# Editing a nanobody against a cupin loop

An asparagine, set between a proline and an arginine in a loop, is the landmark of this site on a quercetin dioxygenase-like cupin family protein from Actinomycetes. The binder is a nanobody. The structures and outcomes below all come from a computational model, and none has been verified by measurement.

Target sequence: MTESPGPRKNDHQNIDDDGSQVTTIRLPQHAPAADPNRSSPVAQRMVRADGGNIIAFTFAAGQSMPEHQAAHPIIVQCLSGYLDFTVEGRTVPMEPGVVLHLTARVPHDVVCPVNVTEDSVLMLTMLTGETVGEER

Starting nanobody: QVQLVESGGGLVQAGGSLRLSCAASGSIISSYVMGWYRQAPGKQREVVATSFTDGGTVYADSVKGRFTISRDNDKNTVDLQMNNLKPEDTADYYCRAADYENPRNPDIYWGQGTQVTVSS

Structure prediction before any mutation:
């Protein structure tokens, strides 16, 4: 019998452990929702931590981050969907599982093609090399 | 709800230009993602150009540098300027309006289309 799917209860497991040295995030599941009205992706900082930050970007079809650069080295990964990542005059097709490392200030752009059928999630790890909240 | 009517199609020689216009009524276009699409005989409909609500635009690779999408909010129109036309641009061209108030289930409106034929 039972045609009654239970709606998922409020899941407290998504809350980071306070005071912990371990931060847990879930991507692409908890990436921000895309905003298809915009020409650029929605960005959300998922982690701000010693040594680095983790930022999720969610692209709808046709959205892009035109040529820019980061002050720090970055690691970029496509976690779902598809993105064209242009760097050093060439375009790297970013499917899930492709990982790029860029040294600081290397210009790049990211394009979600117009013809895709799903949103795409890029995870960027910014390697700041800085201590956050460190005393003394 | 919005109604869309395209105009400006016709027969043109390769290398020529045409300007398509999409007149919208029933609602203002400023809150819609507007687009031009095309469908050649026997092919799937494909996106040509998109005008986002923030003013950004994007183009299919096959038309970059040749086509320009633009809005005129006073006239409630979206135009497609097509330059350096090629025989492969021959298709029915459709205007599309998308209302992403509900981003996962947008309301989509199509015009009836206008035919462009590019002779070699």
């Amino acid at each position: 019998m039972t045609e009654s799917p239970g709606p998922r209860k409020n899941d407290h497991q998504n809350i980071d452990d306070d005071g912990s040295q371990v931060t847990t995030i879930r991507l692409p599941q908890h990436a921000p929702a895309a905003d298809p009205n915009r020409s650029s992706p929605v960005a959300q900082r998922m982690v701000r931590a010693d040594g680095g930050n983790i930022i999720a970007f969610t692209f709808a079809a046709g959205q892009s981050m035109p040529e820019h650069q980061a002050a720090h080295p970055i690691i970029v990964q496509c976690l779902s969907g598809y993105l064209d990542f242009t760097v050093e005059g060439r375009t790297v097709p970013m499917e899930p599982g492709v990982v790029l490392h860029l040294t600081a200030r290397v210009p790049h752009d990211v394009v979600c093609p117009v013809n895709v059928t799903e949103d795409s999630v890029l995870m960027l790890t910014m390697l700041t090399g800085e201590t956050v909240g460190e005393e003394r | 709800q919005v109604q869309l009517v395209e105009s400006g199609g016709g027969l043109v020689q390769a290398g020529g230009s045409l300007r398509l216009s999409c007149a919208a009524s029933g609602s203002i276009i400023s809150s819609y993602v507007m687009g031009w699409y095309r469908q050649a005989p026997g092919k799937q409909r494909e996106v040509v150009a998109t005008s986002f609500t923030d003013g950004g635009t994007v183009y299919a690779d096959s038309v970059k540098g040749r086509f320009t999408i633009s809005r005129d909010n006073d006239k409630n129109t979206v135009d497609l300027q097509m330059n350096n036309l090629k025989p492969e641009d021959t298709a029915d061209y459709y205007c599309r309006a998308a209302d992403y108030e509900n981003p996962r289930n947008p309301d989509i409106y199509w015009g009836q289309g206008t035919q462009v034929t590019v002779s070699s």

Both chains are numbered sequentially, without an antibody numbering scheme. The asparagine is the target's N37, in a loop running through P36, R38 and S39. The nanobody meets this loop with F52, T53 and D54 from CDR2, while Y100 and P103 from CDR3 rest against P36. To one side, the binder's V47 and V58 touch the target's V114.

1. The first mutant carries F52W, and predicted binding is greatly reduced. In the starting design, the binder's F52 lies against the target's N37, R38, S39 and G62. Tryptophan keeps the aromatic character but adds a second ring and a hydrogen bond donor. The model cannot place this mutant reliably, so there are no new contacts to explain the loss.

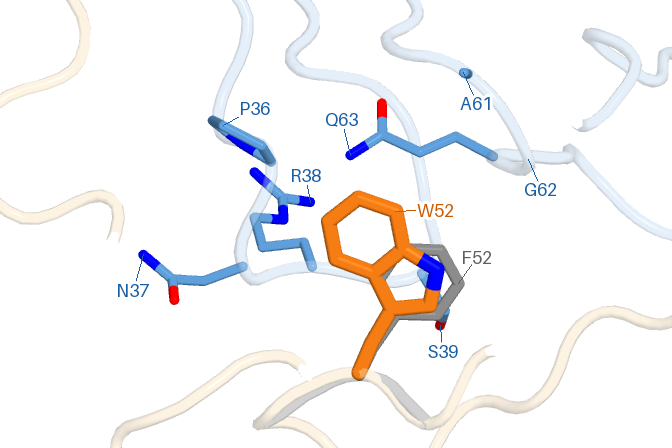
F52W beside the target's P36 to S39 and A61 to Q63, with the old side chain in gray, the new one in orange and target residues in blue. Dashes in these pictures mark polar contacts in a single prediction; the description keeps to bonds found in a majority of the models.

2. F52Y and G56Y together are predicted to impair binding severely. Both sit in CDR2, where the first adds a hydroxyl to the ring and the second replaces a glycine that only grazes the target's S39. No dependable binding arrangement emerges, and either edit could be responsible.

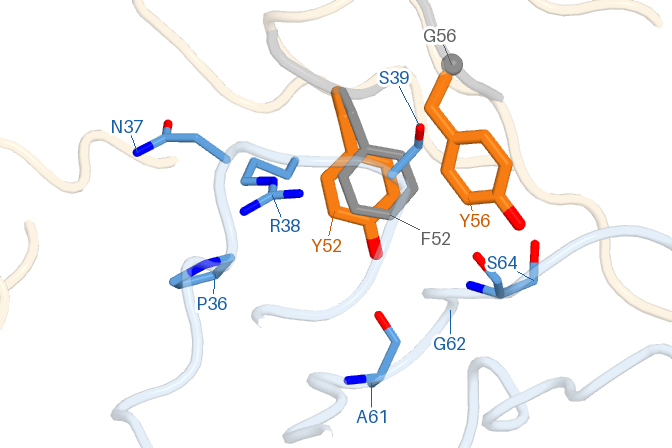
F52Y and G56Y with the target's P36 to S39, A61, G62 and S64.

3. With F52N, predicted affinity is far lower, and the nanobody's position becomes uncertain. A small polar amide replaces the broad ring, and it probably cannot cover the same stretch of the target's loop and G62.

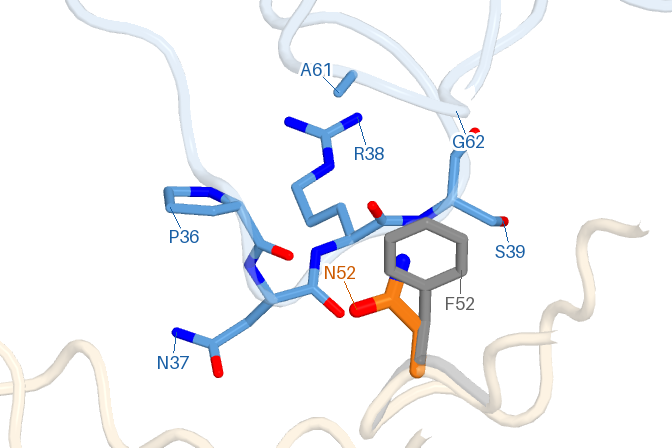
F52N near the target's P36 to S39, A61 and G62.

4. Next is T53Q, whose predicted effect is strongly negative. The binder's T53 nestles against the target's N37 and hydrogen bonds to its backbone, partly through its own main chain. Glutamine is also polar, but longer and more flexible. The model finds no convincing fit, which suggests that a compact residue suits this close approach.

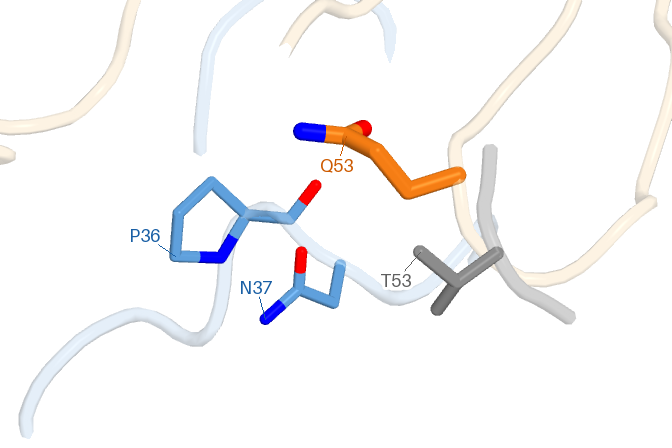
T53Q next to the target's P36 and N37.

5. D54S leaves predicted binding much reduced. The binder's D54 lies along the target's R38 and S39, hydrogen bonding to both the side chain and backbone of S39. Serine is shorter and uncharged, so it may fail to replace a carboxylate that can accept several hydrogen bonds at once. The mutant has no reliable placement.

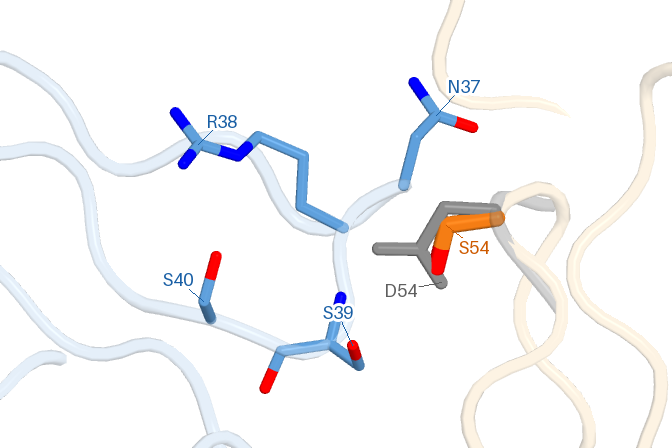
D54S alongside the target's N37 to S40.

6. This mutant combines F52W with E101R in CDR3, and predicted binding is greatly improved. The binder's E101 had no steady contact, whereas R101 rests against the target's P36. W52 covers N37, R38 and S39. The nanobody shifts, so that its S31 gains a backbone hydrogen bond to N37, and its D54 gains a salt bridge to R38 and a hydrogen bond to the backbone of S40. Its V47 and V58 let go of V114. Since F52W alone fared badly, E101R makes the difference when tryptophan is present, though we cannot tell how it would do alone. Both edits are carried forward in the best design so far.

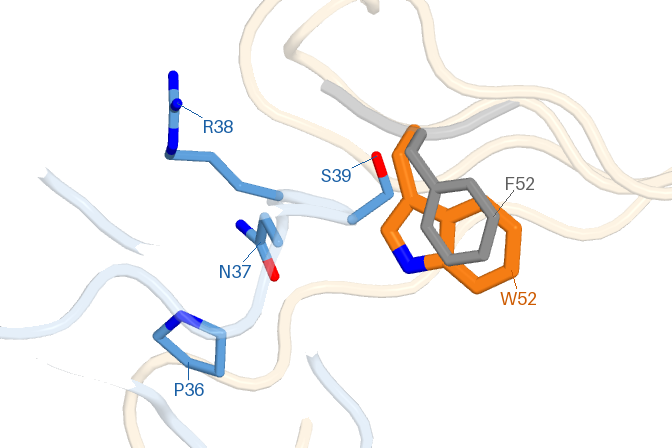
F52W against the target's P36, N37, R38 and S39.

7. T53R is far inferior to the best design so far by the score. It swaps the threonine bonded to the backbone of the target's N37 for a long, positively charged side chain, and the model loses track of where the nanobody sits. As with glutamine, length may be the trouble, and the target's nearby R38 could add repulsion.

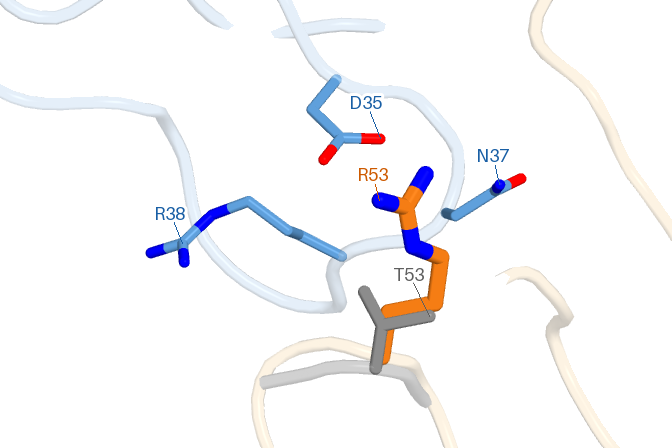
T53R near the target's D35, N37 and R38.

8. Pairing T53R with D54Q also gives a strongly negative predicted effect. The binder's D54 now hydrogen bonds to the target's S39 and S40 and forms a salt bridge with R38, which neutral glutamine cannot do. No trustworthy complex results, but T53R does that by itself, so the cost of D54Q is unknown.

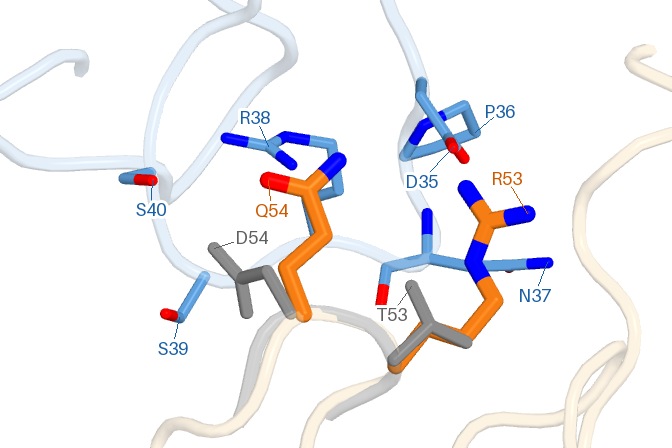
T53R and D54Q along the target's D35 to S40.

9. Two CDR3 edits, D99S and R101H, lower predicted affinity. The binder's D99 hydrogen bonded to the target's N37, and R101 leaned on P36. Their shorter replacements merely brush N37. As the nanobody moves, its S31 and T53 lose hydrogen bonds to N37, while W52 bonds to the backbone of P36 and R38 and V47 returns to V114. The weaker hold from CDR3 may explain the loss, but the two edits cannot be separated.

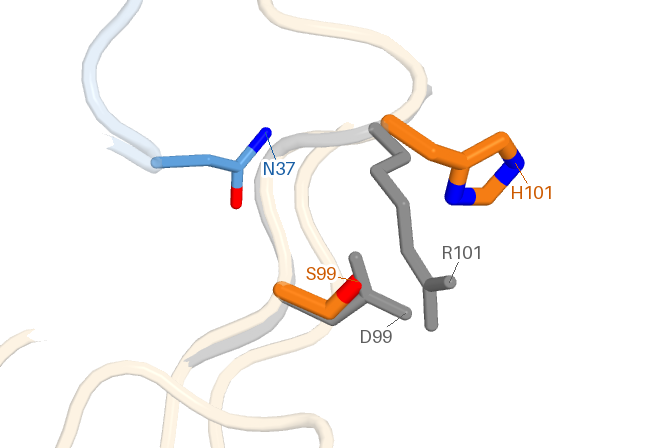
D99S and R101H beside the target's N37.

10. D54Y with Y100K is predicted to impair binding heavily. One removes the carboxylate facing the target's R38, S39 and S40. The other removes the CDR3 ring that lies on P36, a natural partner for an aromatic side chain. Either loss could matter, and the model offers no firm arrangement to tell them apart.

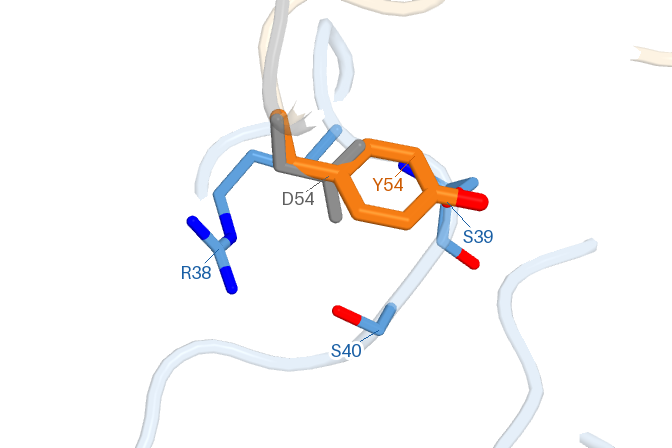
D54Y with the target's R38, S39 and S40.

11. For G56R plus R101L, predicted binding is sharply reduced. Arginine brings bulk and positive charge to a glycine position close to the target's S39, while leucine replaces the arginine touching P36 with a shorter, uncharged chain. With no settled placement, the cause remains open.

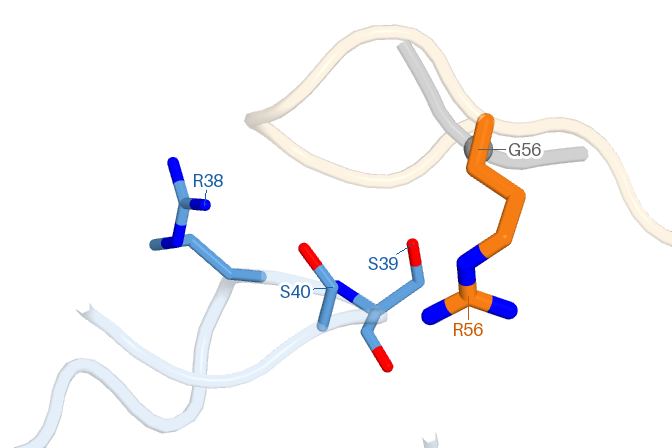
G56R near the target's R38, S39 and S40.

12. S31K in CDR1, together with R101E, gives much lower predicted affinity. The binder's S31 made a backbone hydrogen bond to the target's N37, but the mutant cannot be placed with any certainty. Restoring glutamate recreates the W52 and E101 pairing of the first mutant, which may be enough to explain the result, although lysine could contribute.

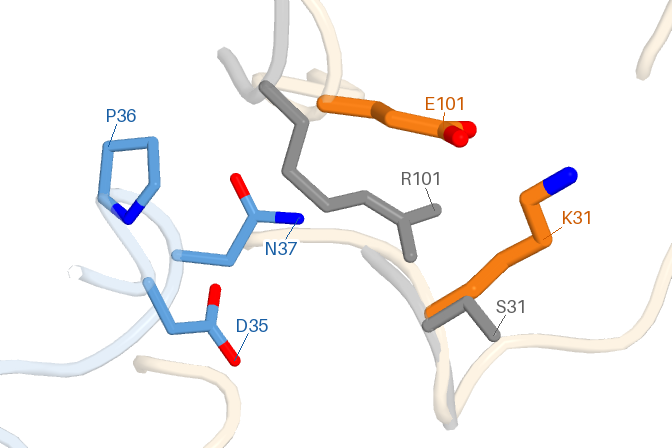
S31K and R101E around the target's D35, P36 and N37.

13. The single edit D54W is far inferior by the score and yields no credible complex. A large ring replaces the carboxylate that engaged the target's R38, S39 and S40. Since small serine and bulky tryptophan both do poorly here, the position probably depends on aspartate's charge and hydrogen bonding.

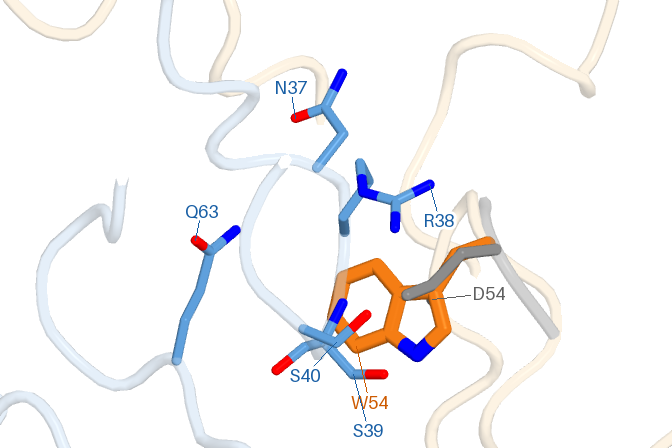
D54W beside the target's N37 to S40 and Q63.

14. V58A, in CDR2, is predicted to improve binding. The binder's V58 had no steady contact in the best design so far, but A58 settles against the target's G62. Glycine has no side chain, so a small methyl group may allow a closer approach. The nanobody shifts, its V47 regains V114, and W52 hydrogen bonds to the backbone of P36 and R38, while S31 and T53 give up their bonds to N37. The ninth mutant made a similar trade and lost ground, so that exchange alone does not explain the gain. V58A is carried forward.

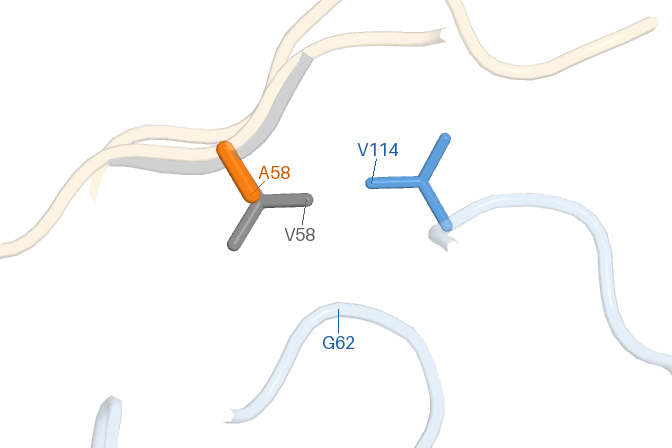
V58A with the target's G62 and V114.

15. With G56N, the predicted effect is strongly negative. The asparagine does hydrogen bond to the target's S39, which glycine only skimmed, and the binder's S31 and T53 recover their bonds to N37. However, the shift pulls V47 off V114 and costs W52 its contact with N37 and its bond to the backbone of P36. Glycine may allow a loop shape that side chains disturb, although the contacts do not fully account for so large a drop.

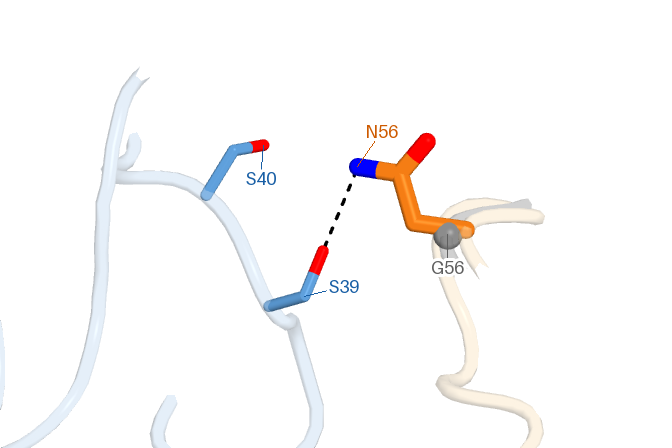
G56N next to the target's S39 and S40.

The best design overall is mutant 14, which carries F52W, V58A and E101R. Its predicted binding is greatly improved over the start, and the model is confident about its interface.

Final nanobody: QVQLVESGGGLVQAGGSLRLSCAASGSIISSYVMGWYRQAPGKQREVVATSWTDGGTAYADSVKGRFTISRDNDKNTVDLQMNNLKPEDTADYYCRAADYRNPRNPDIYWGQGTQVTVSS

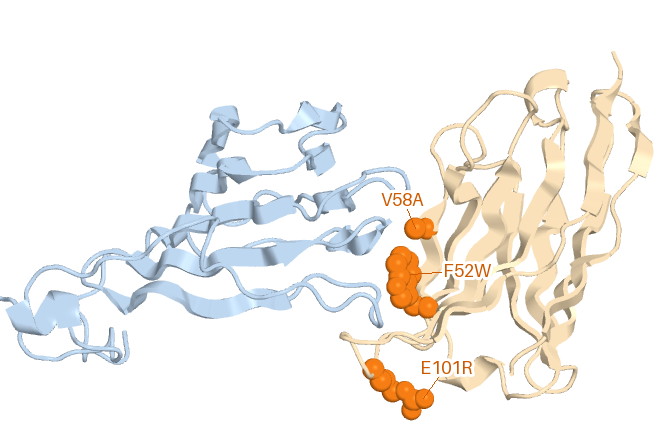
The whole final complex, with the target in pale blue, the binder in pale orange and the side chains that differ from the start as orange spheres.

The predictions favor a binder that holds the target's loop from P36 to S39 with aromatic rings and short polar groups. The binder's W52 spans the loop and reaches G62, Y100 covers P36 and N37, and V33 adds contact with N37. Aspartate at 54 supplies the hydrogen bonds to S39. Beside the loop, a small alanine at 58 suits G62, and the framework's V47 meets V114 and N115. Tryptophan at 52 is favored only in designs that also have R101, even though that arginine has no steady contact in the final complex.

The predictions argue against long side chains at binder position 53, replacing D54, or putting a small polar residue at 52. They also favor keeping glycine at 56, even when a replacement offers a new hydrogen bond. One possible weakness remains untested: the binder's D61 sits close to the target's D84, where the two negative charges may repel.